Scientist: The target is a Mycobacteriales protein containing an antitoxin Xre/MbcA/ParS-like toxin-binding domain, and the binder is a nanobody.

The target sequence is: MRDKGGRVAADDPLSAHRMKLLGEAFTQTQLAKLVGVSPSQTSRWTSGEERPSPSAAPALIDLEHVYARARLVWGSETARIWMESSNAFLAGARPLDVLRTEGPGRVLEALDAEMWGGAA

The starting design is: DVQLVESGGGLVQAGGSLGLSCAASGTIFRNNRRGWYRQAPGKQREMVATSMPTGNELYADSAKGRFTISRDNAKNTVYLQMNSLKPEDTAVYYCNYLDFKTSEDKENYWGQGTQVTVSS

Here is the predicted structure of the unmutated complex.
Amino acid sequence: MRDKGGRVAADDPLSAHRMKLLGEAFTQTQLAKLVGVSPSQTSRWTSGEERPSPSAAPALIDLEHVYARARLVWGSETARIWMESSNAFLAGARPLDVLRTEGPGRVLEALDAEMWGGAA
Amino acid sequence: DVQLVESGGGLVQAGGSLGLSCAASGTIFRNNRRGWYRQAPGKQREMVATSMPTGNELYADSAKGRFTISRDNAKNTVYLQMNSLKPEDTAVYYCNYLDFKTSEDKENYWGQGTQVTVSS
């Protein structure tokens, strides 16, 4: 399926599924803030009425990726709390803030450090 | 084979304090998450506090500032110090160990639960 602008690689056909999973831990308003869009946009993504724009889709995909990995370790509430809490591996930054500014790489390393006691 | 033994529950007046402890018997790997959960009648079990192998401590919003989790690795024990108790804290409290044996082999252990009752 192509988006209306012909940018097939930017289309996220799984966005409604990602919204449902993230809804275990985050409200629509929280998700909108995290991805940088309006709550009405995240509501339409959830219903499948609309898919994220090319500028928003990577943020949603990255957020779901980190959350899904955290859910292998914790229940939904604790995963959210971890993502929202200052983290020493991240020099006191919150995983959600690092995720937004830098992407998922360092956040996934921080998650692995929680389980295995990484040397950093 | 691992067994968890909880102690320290009981009846306390609002504003009071209680200390819970949970000792693990048997072999536990070095990397383990320890936590306290609670369940009030008619409600789902909820996380109260979690101690990660790294020393990171996560608290539910309802517990922040009043409860302190700690661990003693030499004694294979986790503690929960509960201060400024409220009637809303009345629940059965469960300890939990998640033993990170390998990246793909984790073992989850639960205690039998200890009743905490906070009278007004």

How does the nanobody sit?

Colleague: Its CDR2 loop gathers around target Glu114, with Thr54 and Asn56 hydrogen bonding to it. Binder Met52 lies against target Trp74 and Glu114, and binder Leu58 against Trp74, Ile81 and Trp82. In CDR1, Arg33 bonds to the backbone of target Val73, while in CDR3, Phe100 rests on target Met115 and Trp116. From the framework, Met47 meets target Thr78, and Glu46 sits near the like charge of target Glu77.

Numbering runs sequentially along each chain, not by an antibody scheme. Every structure and outcome here comes from computation, with nothing measured in an assay.

Scientist: The first round swaps binder Ser103 to Asn, in CDR3, where the serine grazes target Trp116. In which direction does that push binding?

Colleague: Downward, in the prediction, so Ser103 stays. The variant has no reliable pose, and the serine's faint contact does little to explain the loss.

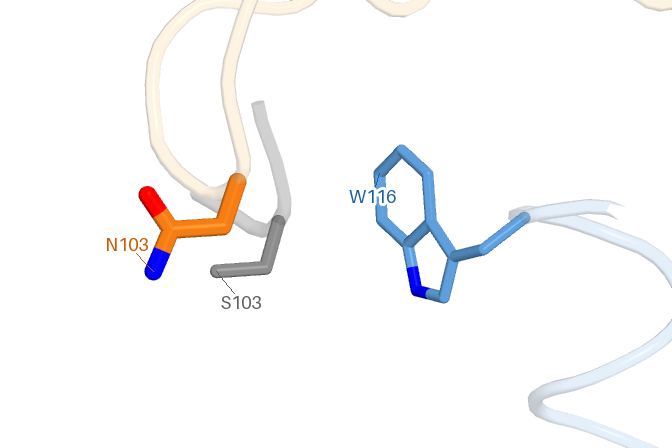
Ser103 to Asn, laid onto the earlier pose, with the old side chain gray, the new one orange and target Trp116 blue. Here and below, any dashes link polar atoms that lie close in one sampled model; the description keeps to bonds found in a majority of the models.

Scientist: In CDR2, Asn56 hydrogen bonds to target Glu114. Is the binder improved by Asn56 to Leu?

Colleague: It appears not; predicted binding worsens greatly, and no convincing placement emerges. Leucine is similar in size, but its side chain cannot hydrogen bond, so it probably deprives the target's carboxylate of a partner.

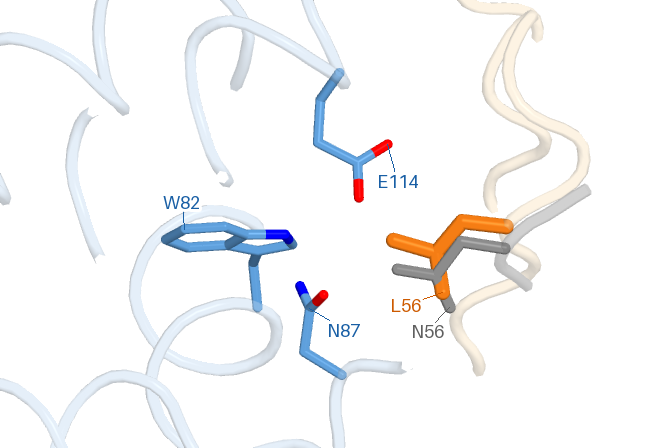
Asn56 to Leu, with target Trp82, Asn87 and Glu114.

Scientist: Take Arg33 to Asn in CDR1, where the arginine bonds to the backbone of target Val73. Does the variant retain, exceed or fall short of the starting design's binding?

Colleague: It far exceeds it in the prediction and becomes the best design so far. Asn33 hydrogen bonds to target Trp74. Binder Met47 leaves target Thr78 to lie against Ile81 and form a backbone hydrogen bond to Glu77, and binder Lys106 now bonds to the backbone of target Leu72. A shorter, neutral side chain may let the whole face settle more comfortably.

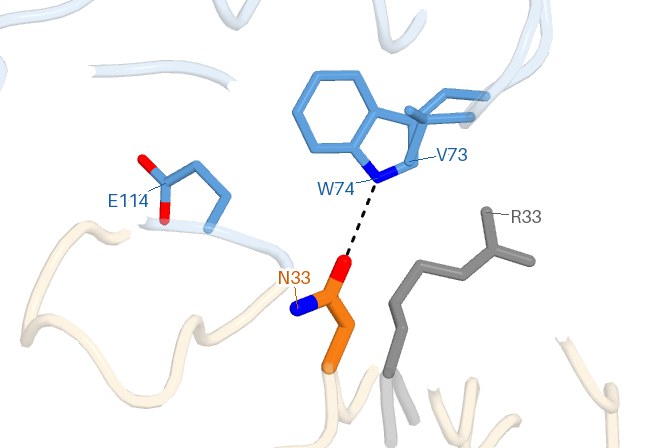
Arg33 to Asn, with target Val73, Trp74 and Glu114.

Scientist: With Asn33 carried forward, Leu58 in CDR2 rests against target Ile81 and Trp82. How would Leu58 to Tyr change the interaction?

Colleague: It is expected to weaken it sharply, so Leu58 stays. The pose becomes uncertain. Those target residues lie on a helix, which may leave too little room for a larger, rigid ring with a polar tip.

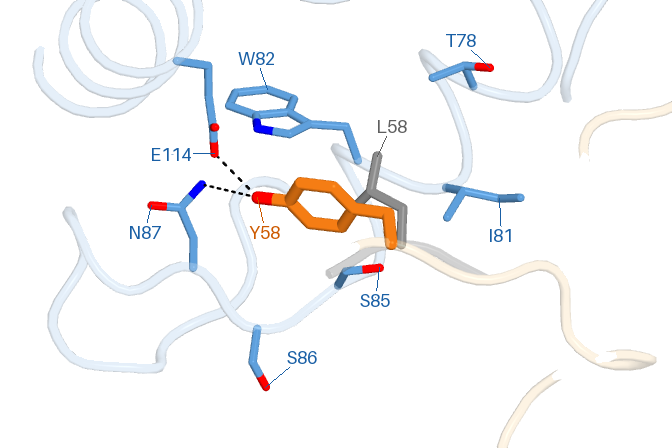
Leu58 to Tyr, with target residues including Thr78, Ile81 and Trp82.

Scientist: Thr102 in CDR3 just brushes target Trp116. Does Thr102 to Ser show enhanced affinity over the best design so far?

Colleague: No, computed affinity is comparable, and the swap is not kept. Serine brushes Trp116 in the same way, suggesting that the threonine's methyl group contributes little.

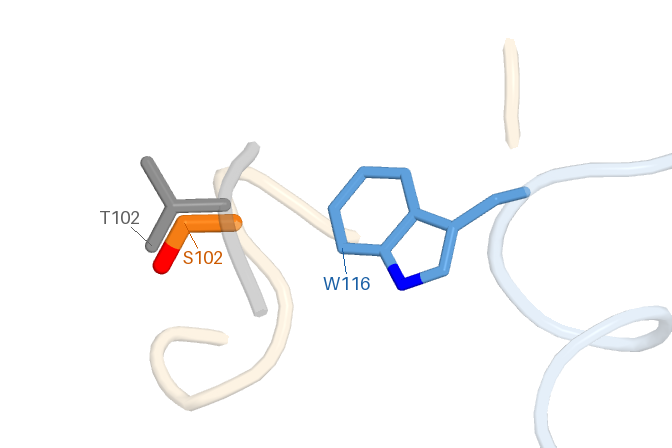
Thr102 to Ser, with target Trp116.

Scientist: Binder Asn56 now lies against target Asn87 and hydrogen bonds to Glu114 and the backbone of Ala88. Is Asn56 to Phe a gain-of-affinity swap?

Colleague: No, it greatly reduces predicted affinity and leaves no trustworthy pose. The amide links separate stretches of the target, and a phenyl ring probably fails because it adds bulk while supplying none of those bonds.

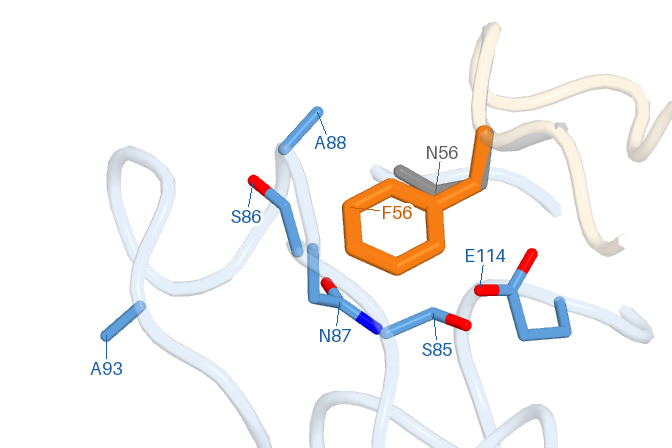
Asn56 to Phe, laid onto the earlier pose, with target residues including Asn87, Ala88 and Glu114.

Scientist: From that same asparagine, with its contacts to target Asn87, Ala88 and Glu114, which way does Asn56 to Tyr push binding?

Colleague: Steeply downward, as modelled, again without a dependable placement. Tyrosine can hydrogen bond, but its hydroxyl sits at the far end of a large ring, probably out of position to replace the compact amide. Asn56 stays.

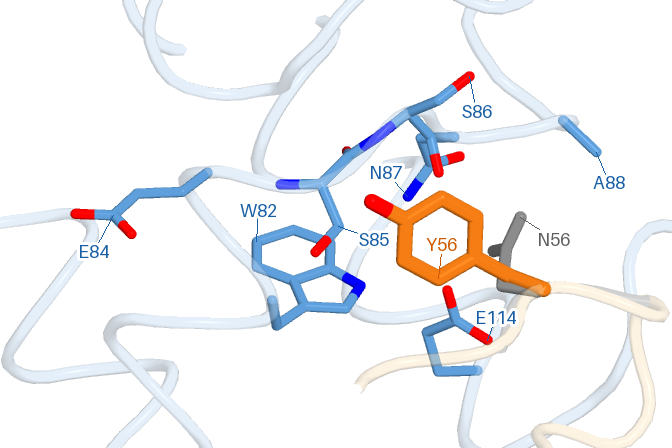
Asn56 to Tyr, laid onto the earlier pose, with target residues including Trp82, Asn87, Ala88 and Glu114.

Scientist: Back in CDR1, Asn33 hydrogen bonds to target Trp74. Does Asn33 to Glu improve the binder?

Colleague: It appears not; computed binding is far worse, so Asn33 remains. The bond to Trp74 survives, and binder Pro53 even gains a contact with target Gly117, so the contacts alone don't explain the drop. One possibility is repulsion from nearby target Glu114. Taken with the arginine result, this suggests that the position suits a short, uncharged side chain.

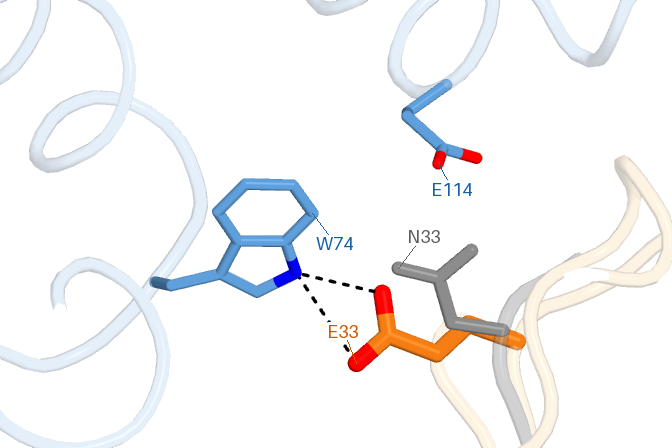
Asn33 to Glu, with target Trp74 and Glu114.

Scientist: Lys101 in CDR3 makes no lasting contact with the target. Does Lys101 to Asn match, exceed or fall short of the best design so far?

Colleague: It matches it in predicted binding and is not carried forward. Asparagine finds no steady partner either, which is probably why losing the charge matters so little.

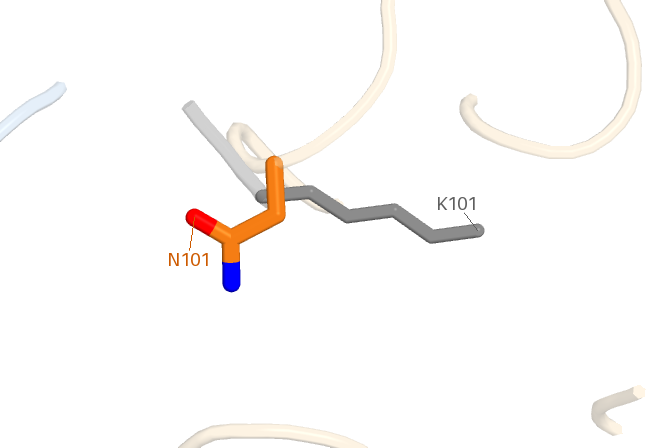
Lys101 to Asn, with no target residue close enough to be drawn.

Scientist: This round pairs Asn56 to Phe with Phe100 to Tyr. Binder Asn56 engages target Asn87, Ala88 and Glu114, while binder Phe100 covers Val73, Met115 and Trp116. How would the pair change the interaction?

Colleague: It would weaken it severely, by the prediction, and neither swap is kept. No clear pose emerges. Asn56 to Phe was already very damaging alone and could account for this, so the round says little about tyrosine at 100.

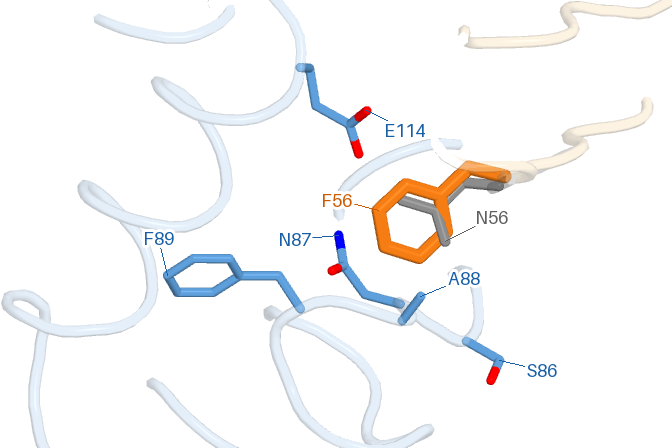
Asn56 to Phe, laid onto the earlier pose, with target residues including Asn87, Ala88, Phe89 and Glu114.

Scientist: Now Phe100 to Ile alone, replacing the binder ring that covers target Val73, Met115 and Trp116. Is affinity enhanced over the best design so far?

Colleague: No, it is predicted to be comparable, and Phe100 stays. Isoleucine still meets Val73 and Met115, though it gives up the packing against Trp116. A branched hydrophobic side chain seems sufficient here, without an aromatic ring.

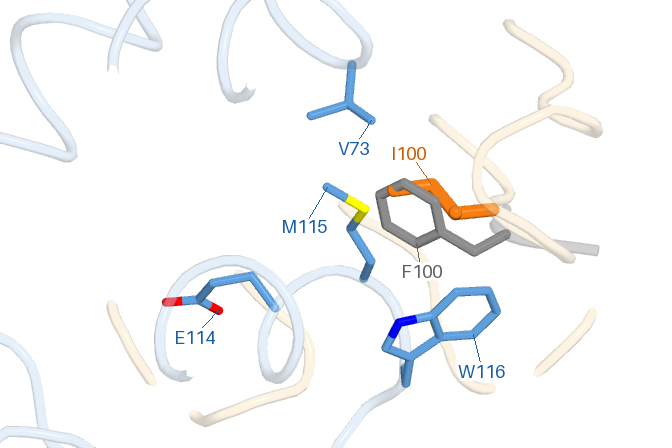
Phe100 to Ile, with target Val73, Glu114, Met115 and Trp116.

Scientist: Leu98 in CDR3 lightly touches target Val73 and Trp74. Does Leu98 to Tyr gain affinity?

Colleague: No, modelled affinity falls, so leucine remains. Tyrosine only skims target Leu72 and Val73. Meanwhile, binder Asn33 loses its bond to target Trp74, and binder Met47 its backbone bond to target Glu77. The larger ring may nudge the binder out of register, costing contacts elsewhere.

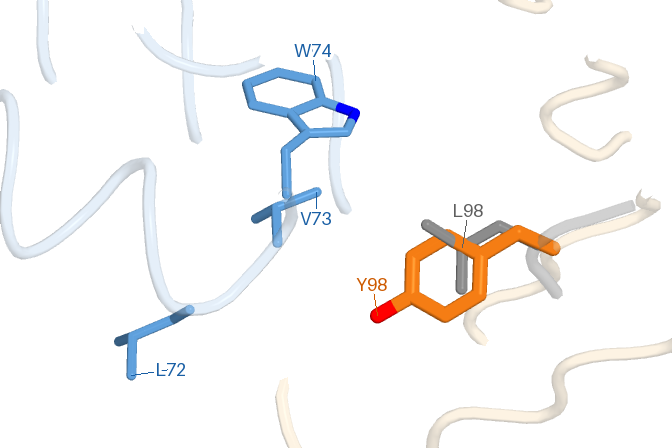
Leu98 to Tyr, with target Leu72, Val73 and Trp74.

Scientist: Next come Pro53 to Thr in CDR2 and Lys106 to Phe in CDR3, together. The proline grazes target Glu114, and the lysine lies against target Val73 while bonding to the backbone of Leu72. Is the binder improved?

Colleague: It appears so; predicted binding improves, making this the best design so far. Thr53 hydrogen bonds to the backbone of target Glu114, and Phe106 keeps the Val73 contact without the Leu72 bond. Binder Asn31 and Asn33 gain bonds to the backbones of target Trp116 and Glu114, respectively. Better pairing with that stretch of backbone may be the reason, but neither swap can be credited alone.

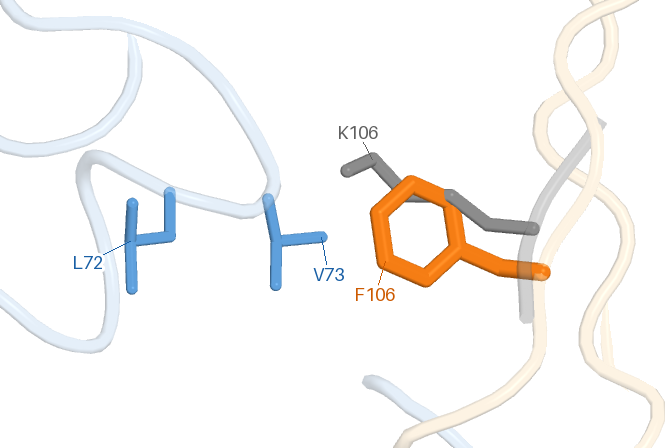
Lys106 to Phe, with target Leu72 and Val73.

Scientist: With both carried forward, consider Glu104 to Gly in CDR3. The glutamate has no consistent target contact. Does the variant retain, exceed or fall short of the present binding?

Colleague: It exceeds it, as computed, and becomes the best design so far. Gly104 only brushes target Trp116, but binder Phe100 gains packing against that tryptophan, and the backbone of binder Asp105 bonds to it. Binder Asn31 trades its packing against Trp116 for a bond to the backbone of target Met115. Removing an unpartnered negative charge may help the loop close around the tryptophan.

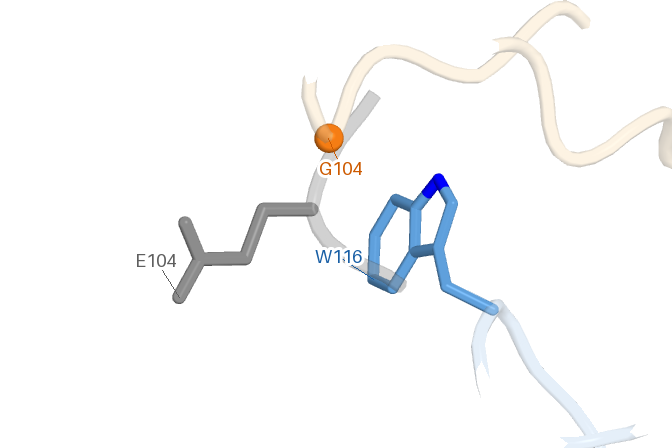
Glu104 to Gly, with target Trp116.

Scientist: In this design, binder Thr53 rests against target Glu114. What would Thr53 to Val do to the interaction?

Colleague: It is predicted to weaken it, so Thr53 stays. Valine still rests on Glu114, but binder Asn31 loses its bond to the backbone of target Met115, and binder Asn33 loses its bonds to target Trp74 and the Glu114 backbone. Since valine has nearly threonine's shape, the hydroxyl probably helps organize the neighboring polar contacts.

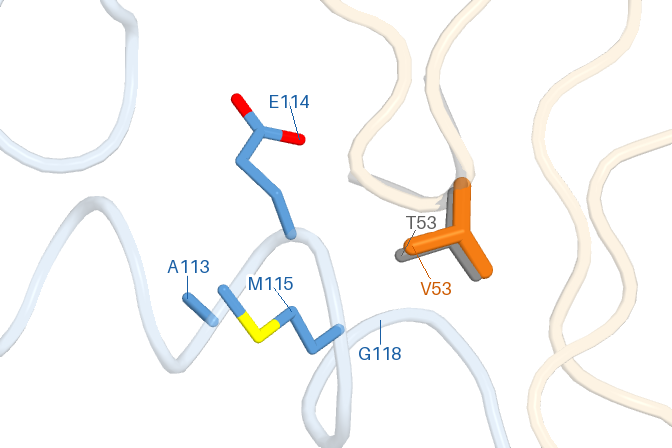
Thr53 to Val, with target Ala113, Glu114, Met115 and Gly118.

Scientist: Binder Gly104 makes only glancing contact with target Trp116. Does Gly104 to Phe show enhanced affinity?

Colleague: No, expected affinity is comparable, and glycine is kept. The ring does lie against Trp116, without a clear benefit. With such different side chains faring alike, the earlier gain more likely reflects losing glutamate than any special flexibility of glycine.

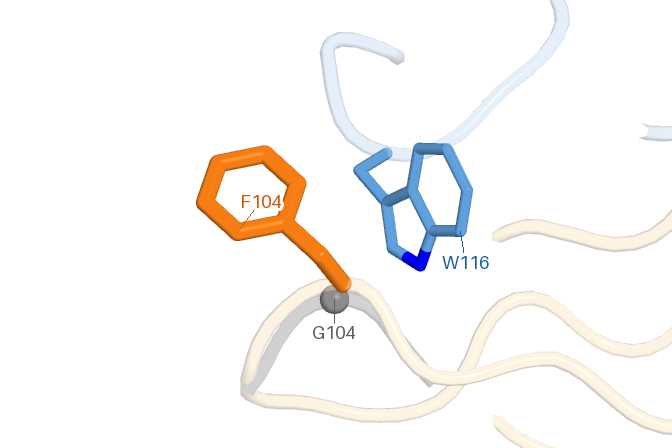
Gly104 to Phe, with target Trp116.

Scientist: This round combines Thr54 to Asp and Phe100 to His. Binder Thr54 sits against target Ala113 and Glu114 and hydrogen bonds to the latter, while binder Phe100 covers Val73, Met115 and Trp116. Is this a gain-of-affinity pair?

Colleague: No, predicted affinity drops greatly, the pose is unresolved, and neither swap is kept. Aspartate could repel Glu114, and histidine could be too polar for the hydrophobic patch, but their effects cannot be separated here.

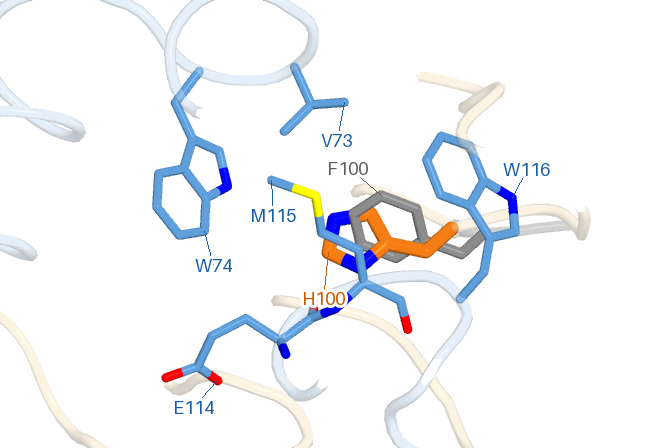
Phe100 to His, laid onto the earlier pose, with target residues including Val73, Met115 and Trp116.

Scientist: Which design comes out best overall?

Colleague: The one carrying Arg33 to Asn, Pro53 to Thr, Glu104 to Gly and Lys106 to Phe. Its predicted binding is far better than the start's, and its interface is modelled with confidence.

Its sequence is: DVQLVESGGGLVQAGGSLGLSCAASGTIFRNNNRGWYRQAPGKQREMVATSMTTGNELYADSAKGRFTISRDNAKNTVYLQMNSLKPEDTAVYYCNYLDFKTSGDFENYWGQGTQVTVSS

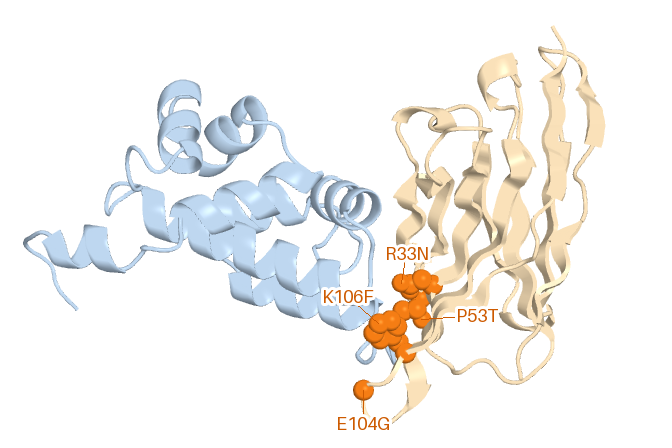
The whole final complex, with the target pale blue, the binder pale orange and the side chains that differ from the start as orange spheres.

Scientist: So what does this target want from a binder?

Colleague: The predictions favor compact, neutral, hydrogen-bonding side chains around target Trp74, Glu114 and the adjoining backbone. The evidence is strongest for binder Asn33 and Asn56, followed by Thr53. Binder Asn31 and Thr54 belong to the same network, though neither is changed alone.

They also favor hydrophobic packing around that polar center: binder Met47 on target Ile81, Met52 on Trp74, Leu58 on Trp82, and Leu98, Phe100 and Phe106 across the patch formed by target Val73, Met115 and Trp116. Isoleucine serves about as well at binder position 100. Positions 101 and 102 tolerate the swaps tried, and 104 does well with uncharged glycine or phenylalanine.

On the binder, the predictions argue against arginine or glutamate at 33, leucine or aromatic rings at 56, tyrosine at 58 or 98, valine at 53, asparagine at 103 and glutamate at 104.